# Fitting an antibody to ribosomal protein uL30

An arginine projects from a helix of the target and meets aspartates on the antibody's heavy chain, at a site rich in positive charge. The target is the bacterial large ribosomal subunit protein uL30, and the binder is an antibody Fv.

Target sequence: MAEKKKSKLKITLVKSLIGRPETQRRTVRALGLTRMHQTVEQNDVPQIRGMVNRIRHLVKVEEA

Starting binder: VH: EVQLVESGGGLVQPGGSLRLSCAASEITKSIYDSRWVRQAPGKGLEWVSDIFLSSITNYADSVKGRFSISRDNSKNTMYLQMSDLRAEDTAVYYCARETESLPNVLAVWGQGTTVTVSS VL: DIQMTQSPASLSASVGDRVTISCQASQDVFDDLNWYQHKPGRAPKLLIFDASKLHTGVPSRFSGSGSGTHFTLTISSLQPEDIATYYCLQSDGPHITFGGGTKVEIK

The predicted pose of the binder on its target:
């Protein structure tokens, strides 16, 4: 079986969601982020990159 | 502390091309939001382009289709390929990015490289 | 795009004066507003981030306030080295926008 390196993104919520538009809150929640300073891992795929880009001012991103 | 150094500026005729480089002094595994910002003579600061992750790029409307941002992580260097240059692209071009301690804040800036577009 | 309007465009004041610069956003940017000092021939320098937080190494005479759509940068006692152009920057979302700048001069 050919080895395939799984690309992962580590996404950390670094800004408060209080008062923010529902569209931003919904995107953050859809990534699995519910608390300040929480980190999640997500597959590095176009759908996830698009979501992260829309809220990139709220998160810090690292390649896992 | 990371340092950013821009290069590649110069004098070019309208319709010409230039490639700007922004070299960072430290290699990092974090993927930072990295941006180009310019200042035309007598004008304020204007965002030009940014690159986030390896493939998410954004451009100001005034440069869309003419400028292309890219990054070579092995060289710790970001690039701005400028094509079809116009007089209004004359400016000092800065690169800027966040730091580990200040995510999502443009805290580190280069000293700038000057692009002059003149016939 | 979010438009940022700074006022005044320029001002002239004496050493020791209290200086206030304002920045108005065309829509709510929450506390996603930063202030920069820019001197000719030098890199822009971060002063204030997240509307009111003082960046490390910045003199305490600088302060920021506001949220939402209206923000101010205050220099409590203007010094000769504060001659510069000051910019606000909104970072609410992937597109960032600078204000038009405020040039500060000494009389």
């Amino acid at each position: 079986m050919a080895e395939k390196k799984k690309s992962k993104l580590k996404i950390t919520l670094v800004k408060s969601l209080i008062g923010r538009p529902e569209t931003q809150r919904r995107t953050v929640r859809a990534l699995g982020l519910t608390r300040m300073h929480q980190t999640v891992e997500q597959n590095d795929v176009p759908q996830i990159r698009g979501m992260v880009n829309r809220i990139r001012h709220l998160v810090k991103v690292e390649e896992a | 502390e990371v340092q950013l150094v821009e290069s590649g500026g110069g004098l070019v005729q309208p319709g010409g091309s230039l490639r700007l480089s922004c070299a960072a002094s430290e290699i990092t595994k974090s993927i930072y939001d990295s941006r180009w910002v310019r200042q035309a003579p007598g004008k304020g600061l204007e965002w030009v382009s940014d690159i986030f992750l390896s493939s998410i790029t954004n451009y100001a409307d005034s440069v869309k289709g003419r400028f292309s941002i890219s990054r070579d992580n092995s060289k710790n260097t970001m690039y701005l390929q400028m094509s079809d240059l116009r007089a209004e692209d004359t400016a000092v071009y800065y690169c800027a990015r966040e730091t580990e301690s200040l995510p999502n804040v443009l805290a580190v800036w280069g000293q700038g490289t000057t692009v002059t577009v003149s016939s | 795009d979010i438009q940022m309007t700074q006022s005044p465009a320029s001002l002239s004041a004496s050493v020791g004066d209290r200086v206030t610069i304002s920045c108005q956003a065309s829509q709510d940017v929450f506390d996603d507003l930063n202030w920069y000092q820019h001197k000719p021939g030098r890199a822009p320098k971060l002063l204030i981030f997240d509307a009111s937080k003082l960046h490390t190494g910045v003199p305490s005479r600088f302060s920021g306030s506001g949220s939402g759509t209206h923000f101010t940068l205050t220099i409590s006692s203007l010094q000769p080295e504060d001659i510069a152009t000051y910019y606000c920057l909104q970072s609410d979302g992937p597109h960032i926008t600078f204000g038009g700048g405020t040039k500060v001069e000494i009389k």

All structures and outcomes here are computed predictions, and none has been checked by experiment.

Binder residues carry HC (heavy chain) or LC (light chain) and are numbered sequentially along each chain. Unprefixed residues, such as that arginine, R56, belong to the target. Each mutant is built on and compared with the incumbent, the best design so far.

## Mutant 1

If LC F30Y and LC D92N go into the binder, is the complex more or less stable?

Prediction: More stable, and both substitutions are kept. LC Y30 lies against G19, R20 and P21, as the phenylalanine does. LC N92 gives up a salt bridge to R20 and a hydrogen bond to H57, and only grazes them and Q24. These contacts do not explain the gain, and neither substitution is tested alone.

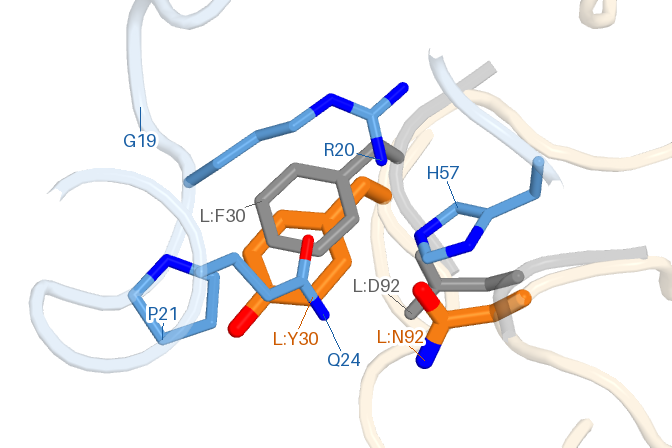
LC F30Y and LC D92N near G19, R20, P21 and H57, with old side chains gray, new ones orange and target residues blue. These views use one predicted model apiece and draw its polar contacts as dashes; the text counts only contacts that most of the models share.

## Mutant 2

Is the interaction likely to be reinforced by LC D50R?

Prediction: No, likely undermined severely, so the incumbent stays. In CDR-L2, LC D50 forms a salt bridge with K15. Arginine puts a positive charge against that lysine, and the bridge from LC D31 to K15 also disappears. Trading attraction for repulsion probably explains the loss.

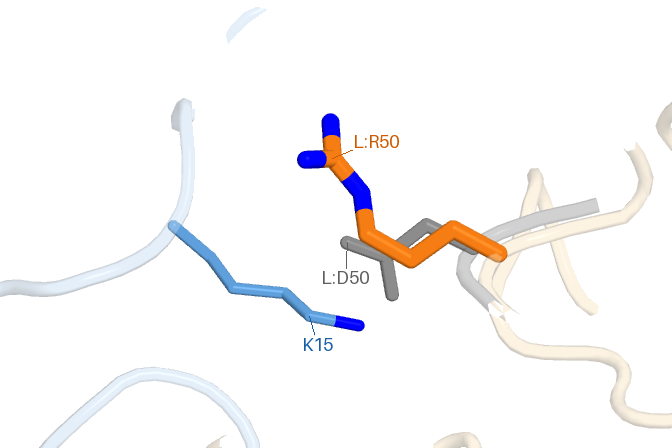
LC D50R beside K15.

## Mutant 3

Does HC N104T sacrifice predicted binding strength?

Prediction: No, modelled strength improves, making this the incumbent. The CDR-H3 asparagine rests on H57, while threonine reaches both H57 and L58. Its methyl group plausibly suits the nonpolar leucine.

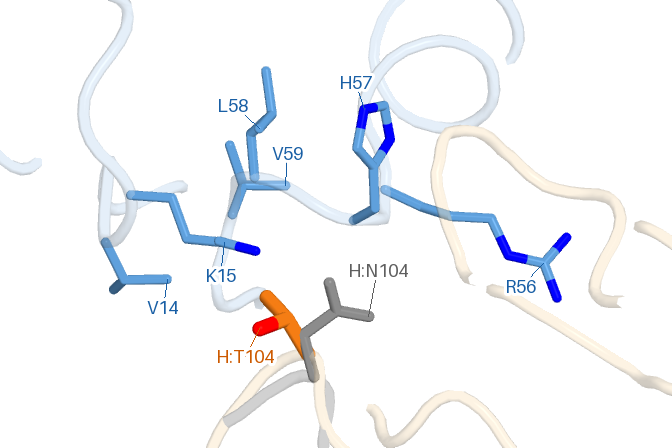
HC N104T among V14, K15, H57 and L58.

## Mutant 4

With LC G93N, is the complex more or less stable?

Prediction: Less stable, so glycine stays. The backbone of LC G93 in CDR-L3 hydrogen-bonds to H57, which the asparagine only brushes. New contacts elsewhere, including a backbone bond from LC N92 to H57, do not compensate. Glycine may permit a loop shape that a side chain disturbs.

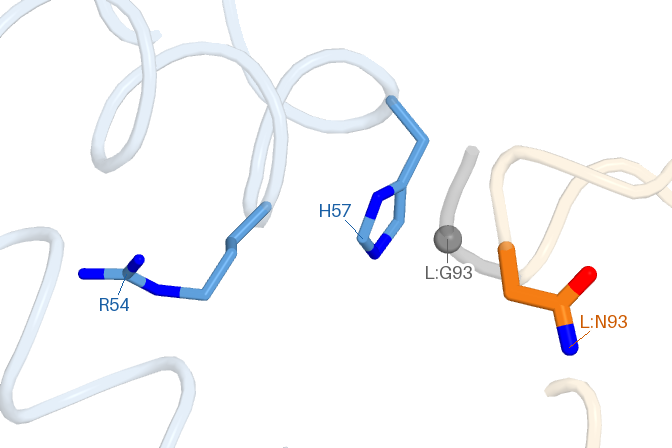
LC G93N near R54 and H57.

## Mutant 5

Are HC T104H, LC S52T and LC S91D likely to reinforce the interaction?

Prediction: No, they likely undermine it, and none is kept. HC H104 keeps H57 but exchanges L58 for K15, and HC I31 loses its packing on E62. LC position 52 stays off the target, and LC position 91 still only skims H57. Histidine may fit less well than compact threonine, though its effect is not isolated.

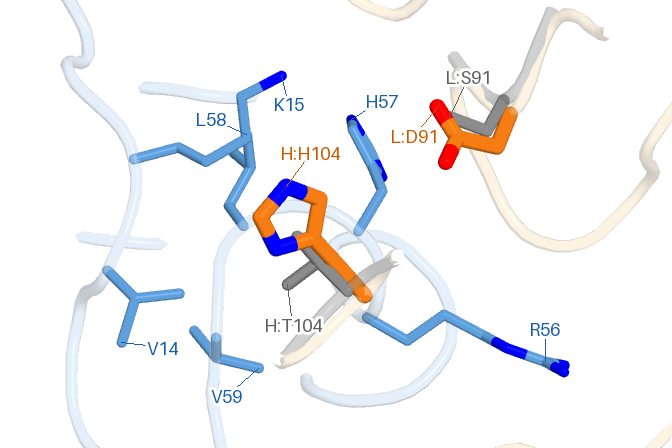
HC T104H and LC S91D around K15, H57 and L58.

## Mutant 6

Do HC Y32K, HC F52I and HC S54K sacrifice predicted binding strength?

Prediction: No, modelled strength is preserved, and the incumbent remains. HC I52 retains R56 but loses the phenylalanine's packing on V52 and N53. HC K32 has no lasting contact, and HC K54 just reaches E63. Backbone hydrogen bonds from HC K29 to E63 and HC I31 to V61 vanish, perhaps offset by a new bond from HC N58 to N53.

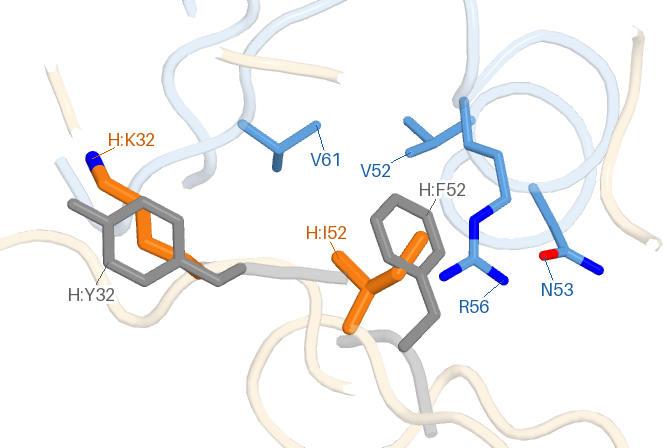
HC F52I and HC Y32K with V52, N53, R56 and V61.

## Mutant 7

If just HC Y32K and HC S54K go in, is the complex more or less stable?

Prediction: About equally stable, so the pair is set aside. Neither original residue engages the target, and of the lysines only HC K54 makes a glancing contact, with R49. HC T104 loses L58 at no evident cost, so that contact may not fully explain threonine's advantage.

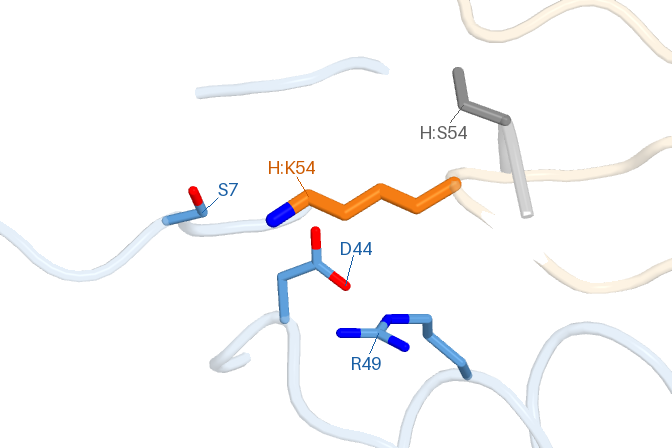
HC S54K with S7, D44 and R49.

## Mutant 8

Is the interaction likely to be reinforced by HC L53R?

Prediction: No, likely undermined badly, and leucine is retained. This CDR-H2 leucine sits against R49 and V61. Arginine instead forms a salt bridge with E62, but comes close to the positive K60, while HC K29 and HC I31 lose their backbone bonds to the target. Repulsion and the loss of leucine's packing seem to outweigh the new bridge.

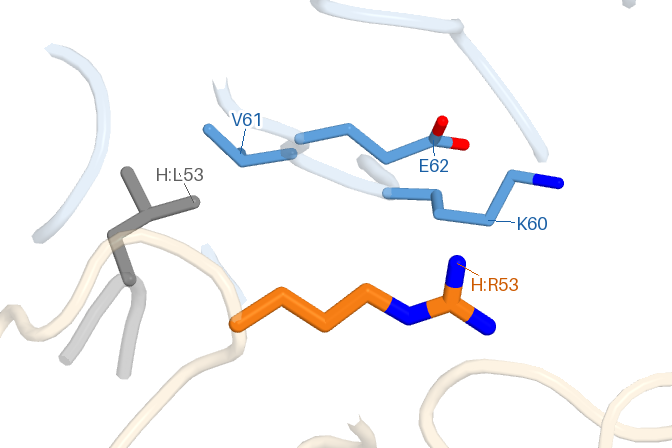
HC L53R near K60, V61 and E62, with the old binder laid onto the new pose.

## Mutant 9

Do HC Y32K and HC S34M cost any predicted binding strength?

Prediction: No, computed strength is about the same, and the incumbent stands. Neither CDR-H1 position holds a contact with the target before or after, which fits the lack of change.

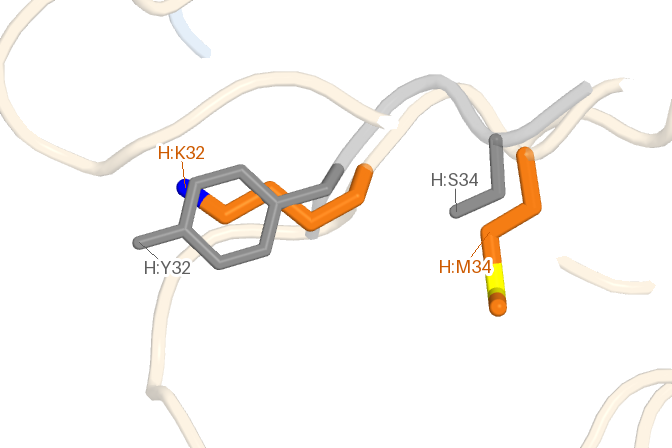
HC Y32K and HC S34M, with no target residue close enough to draw.

## Mutant 10

If HC F52P and LC N92R enter the binder, is the complex more or less stable?

Prediction: Much less stable, and both are dropped. HC P52 keeps R56 but leaves V52 and N53, and nearby HC S55 and HC I56 lose contacts with R49. LC R92 gains backbone hydrogen bonds with R20 and H57, while LC D31 loses its bridge to K15. Proline may distort CDR-H2, and arginine may be unwelcome on a basic surface, but their effects cannot be separated.

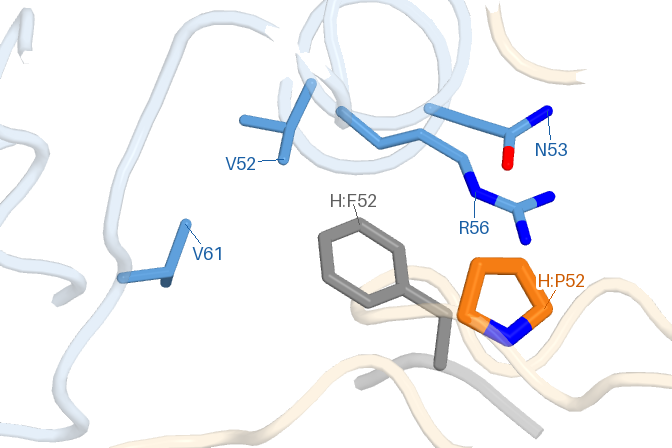
HC F52P with V52, N53, R56 and V61.

## Mutant 11

Is HC S34M alone likely to reinforce the interaction?

Prediction: No, it is likely left as is, and serine stays. The longer methionine finds no persistent target contact either.

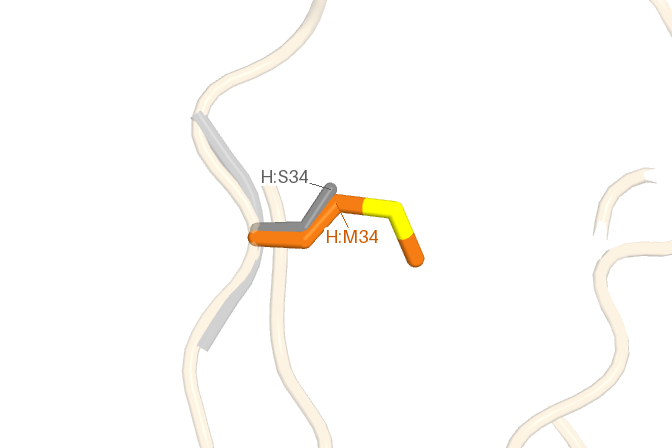
HC S34M, with no target residue near enough to show.

## Mutant 12

Do HC Y32K, HC F52I and HC E98G sacrifice predicted binding strength?

Prediction: No, modelled strength improves, and all three join the incumbent. HC I52 keeps R56 and trades V52 and N53 for V61, which HC K32 lightly touches. HC L53 gains packing on E62 and E63, and HC S55 on R49, although the backbone bonds of HC K29 and HC I31 are lost.

HC position 98 has no lasting target contact in either form. The comparison with mutant 6 suggests that glycine helps indirectly, perhaps by letting CDR-H3 settle differently, but that mutant also carries HC S54K, so the credit is uncertain.

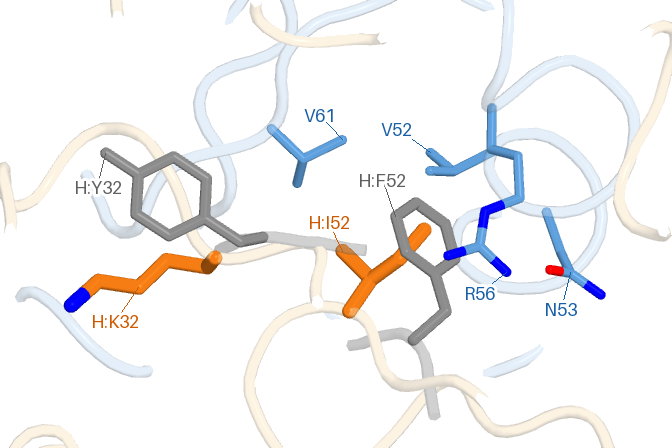
HC F52I and HC Y32K beside V52, N53, R56 and V61.

## Mutant 13

With HC T57K, is the complex more or less stable?

Prediction: About equally stable, so the incumbent is unchanged. Neither threonine nor lysine engages the target from this CDR-H2 position, which probably makes the added charge harmless.

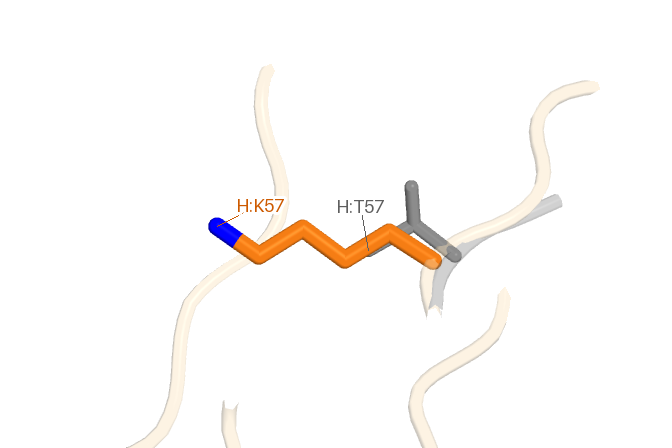
HC T57K, with no target residue within drawing range.

## Mutant 14

Are HC K29L, HC S30N and HC R35P likely to reinforce the interaction?

Prediction: No, they likely undermine it, and all are discarded. HC L29 loses a faint contact with E62, while HC N30 settles against it more firmly than serine does. HC P35 removes a positive charge near R56, yet HC I52 slips off V61 and HC S55 off R49. Proline might disturb the structure supporting CDR-H2, though it is not tested alone.

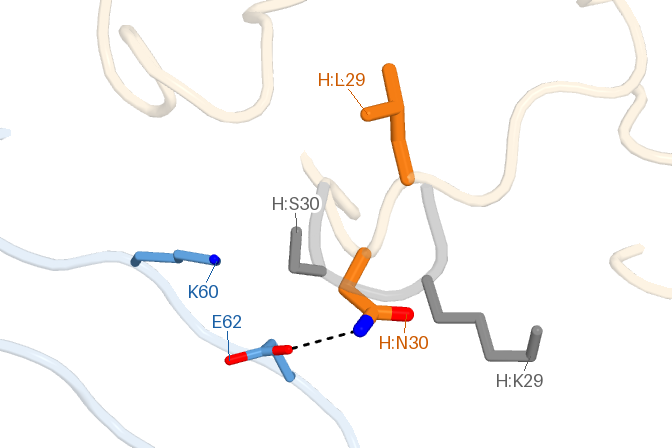
HC S30N and HC K29L near K60 and E62.

## Mutant 15

Do HC R35N and LC D32E sacrifice predicted binding strength?

Prediction: Yes, modelled strength is sacrificed, and the incumbent holds. HC N35 also removes the like charge near R56. LC E32 preserves the salt bridges to K15 and R20 and adds packing on R20 and H57, but LC Y30 loses R20, and LC P94 loses N53 and R54. The longer acid may displace its neighbours, or HC R35 may have a structural role, since both mutants that replace it fare worse.

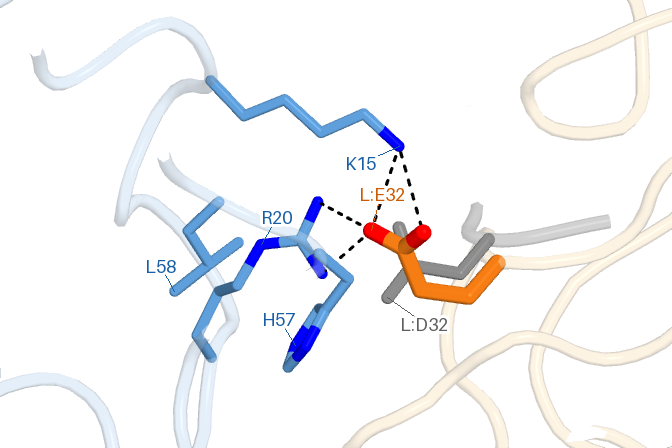
LC D32E with K15, R20, H57 and L58.

## The resulting design

Mutant 12 is the best overall, predicted to bind far better than the start, with a confidently modelled interface. It carries HC Y32K, HC F52I, HC E98G, HC N104T, LC F30Y and LC D92N.

Final binder: VH: EVQLVESGGGLVQPGGSLRLSCAASEITKSIKDSRWVRQAPGKGLEWVSDIILSSITNYADSVKGRFSISRDNSKNTMYLQMSDLRAEDTAVYYCARGTESLPTVLAVWGQGTTVTVSS VL: DIQMTQSPASLSASVGDRVTISCQASQDVYDDLNWYQHKPGRAPKLLIFDASKLHTGVPSRFSGSGSGTHFTLTISSLQPEDIATYYCLQSNGPHITFGGGTKVEIK

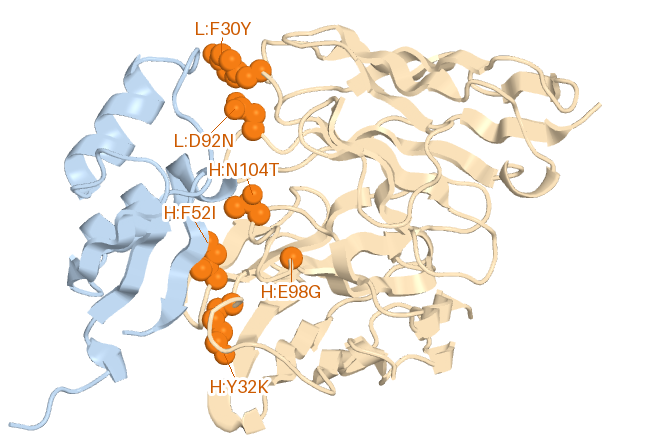
The final complex, with the target pale blue, the binder pale orange and side chains that differ from the start as orange spheres.

## What does this target want from a binder?

The predictions favor acids facing the target's basic residues: HC D33 and HC D50 at R56, HC E100 at K60, LC D31 and LC D32 at K15 and R20, and LC D50 at K15.

Around these charges, they favor uncharged packing. HC I52, HC L53 and HC I56 cover the surface that includes R49, V52, R56 and V61, and aromatic LC Y30 lies across G19 to P21. Near H57, the favored set is small and neutral: HC T104, LC N92 and LC G93.

The predictions argue most clearly against arginine at LC position 50 or HC position 53, where it meets a target lysine, and against asparagine in place of LC G93. Proline at HC position 52 and replacement of HC R35 also look risky, though both appear only alongside other substitutions. A new salt bridge or the removal of an apparent repulsion is no guarantee of a predicted gain, so each substitution is best judged across the whole interface.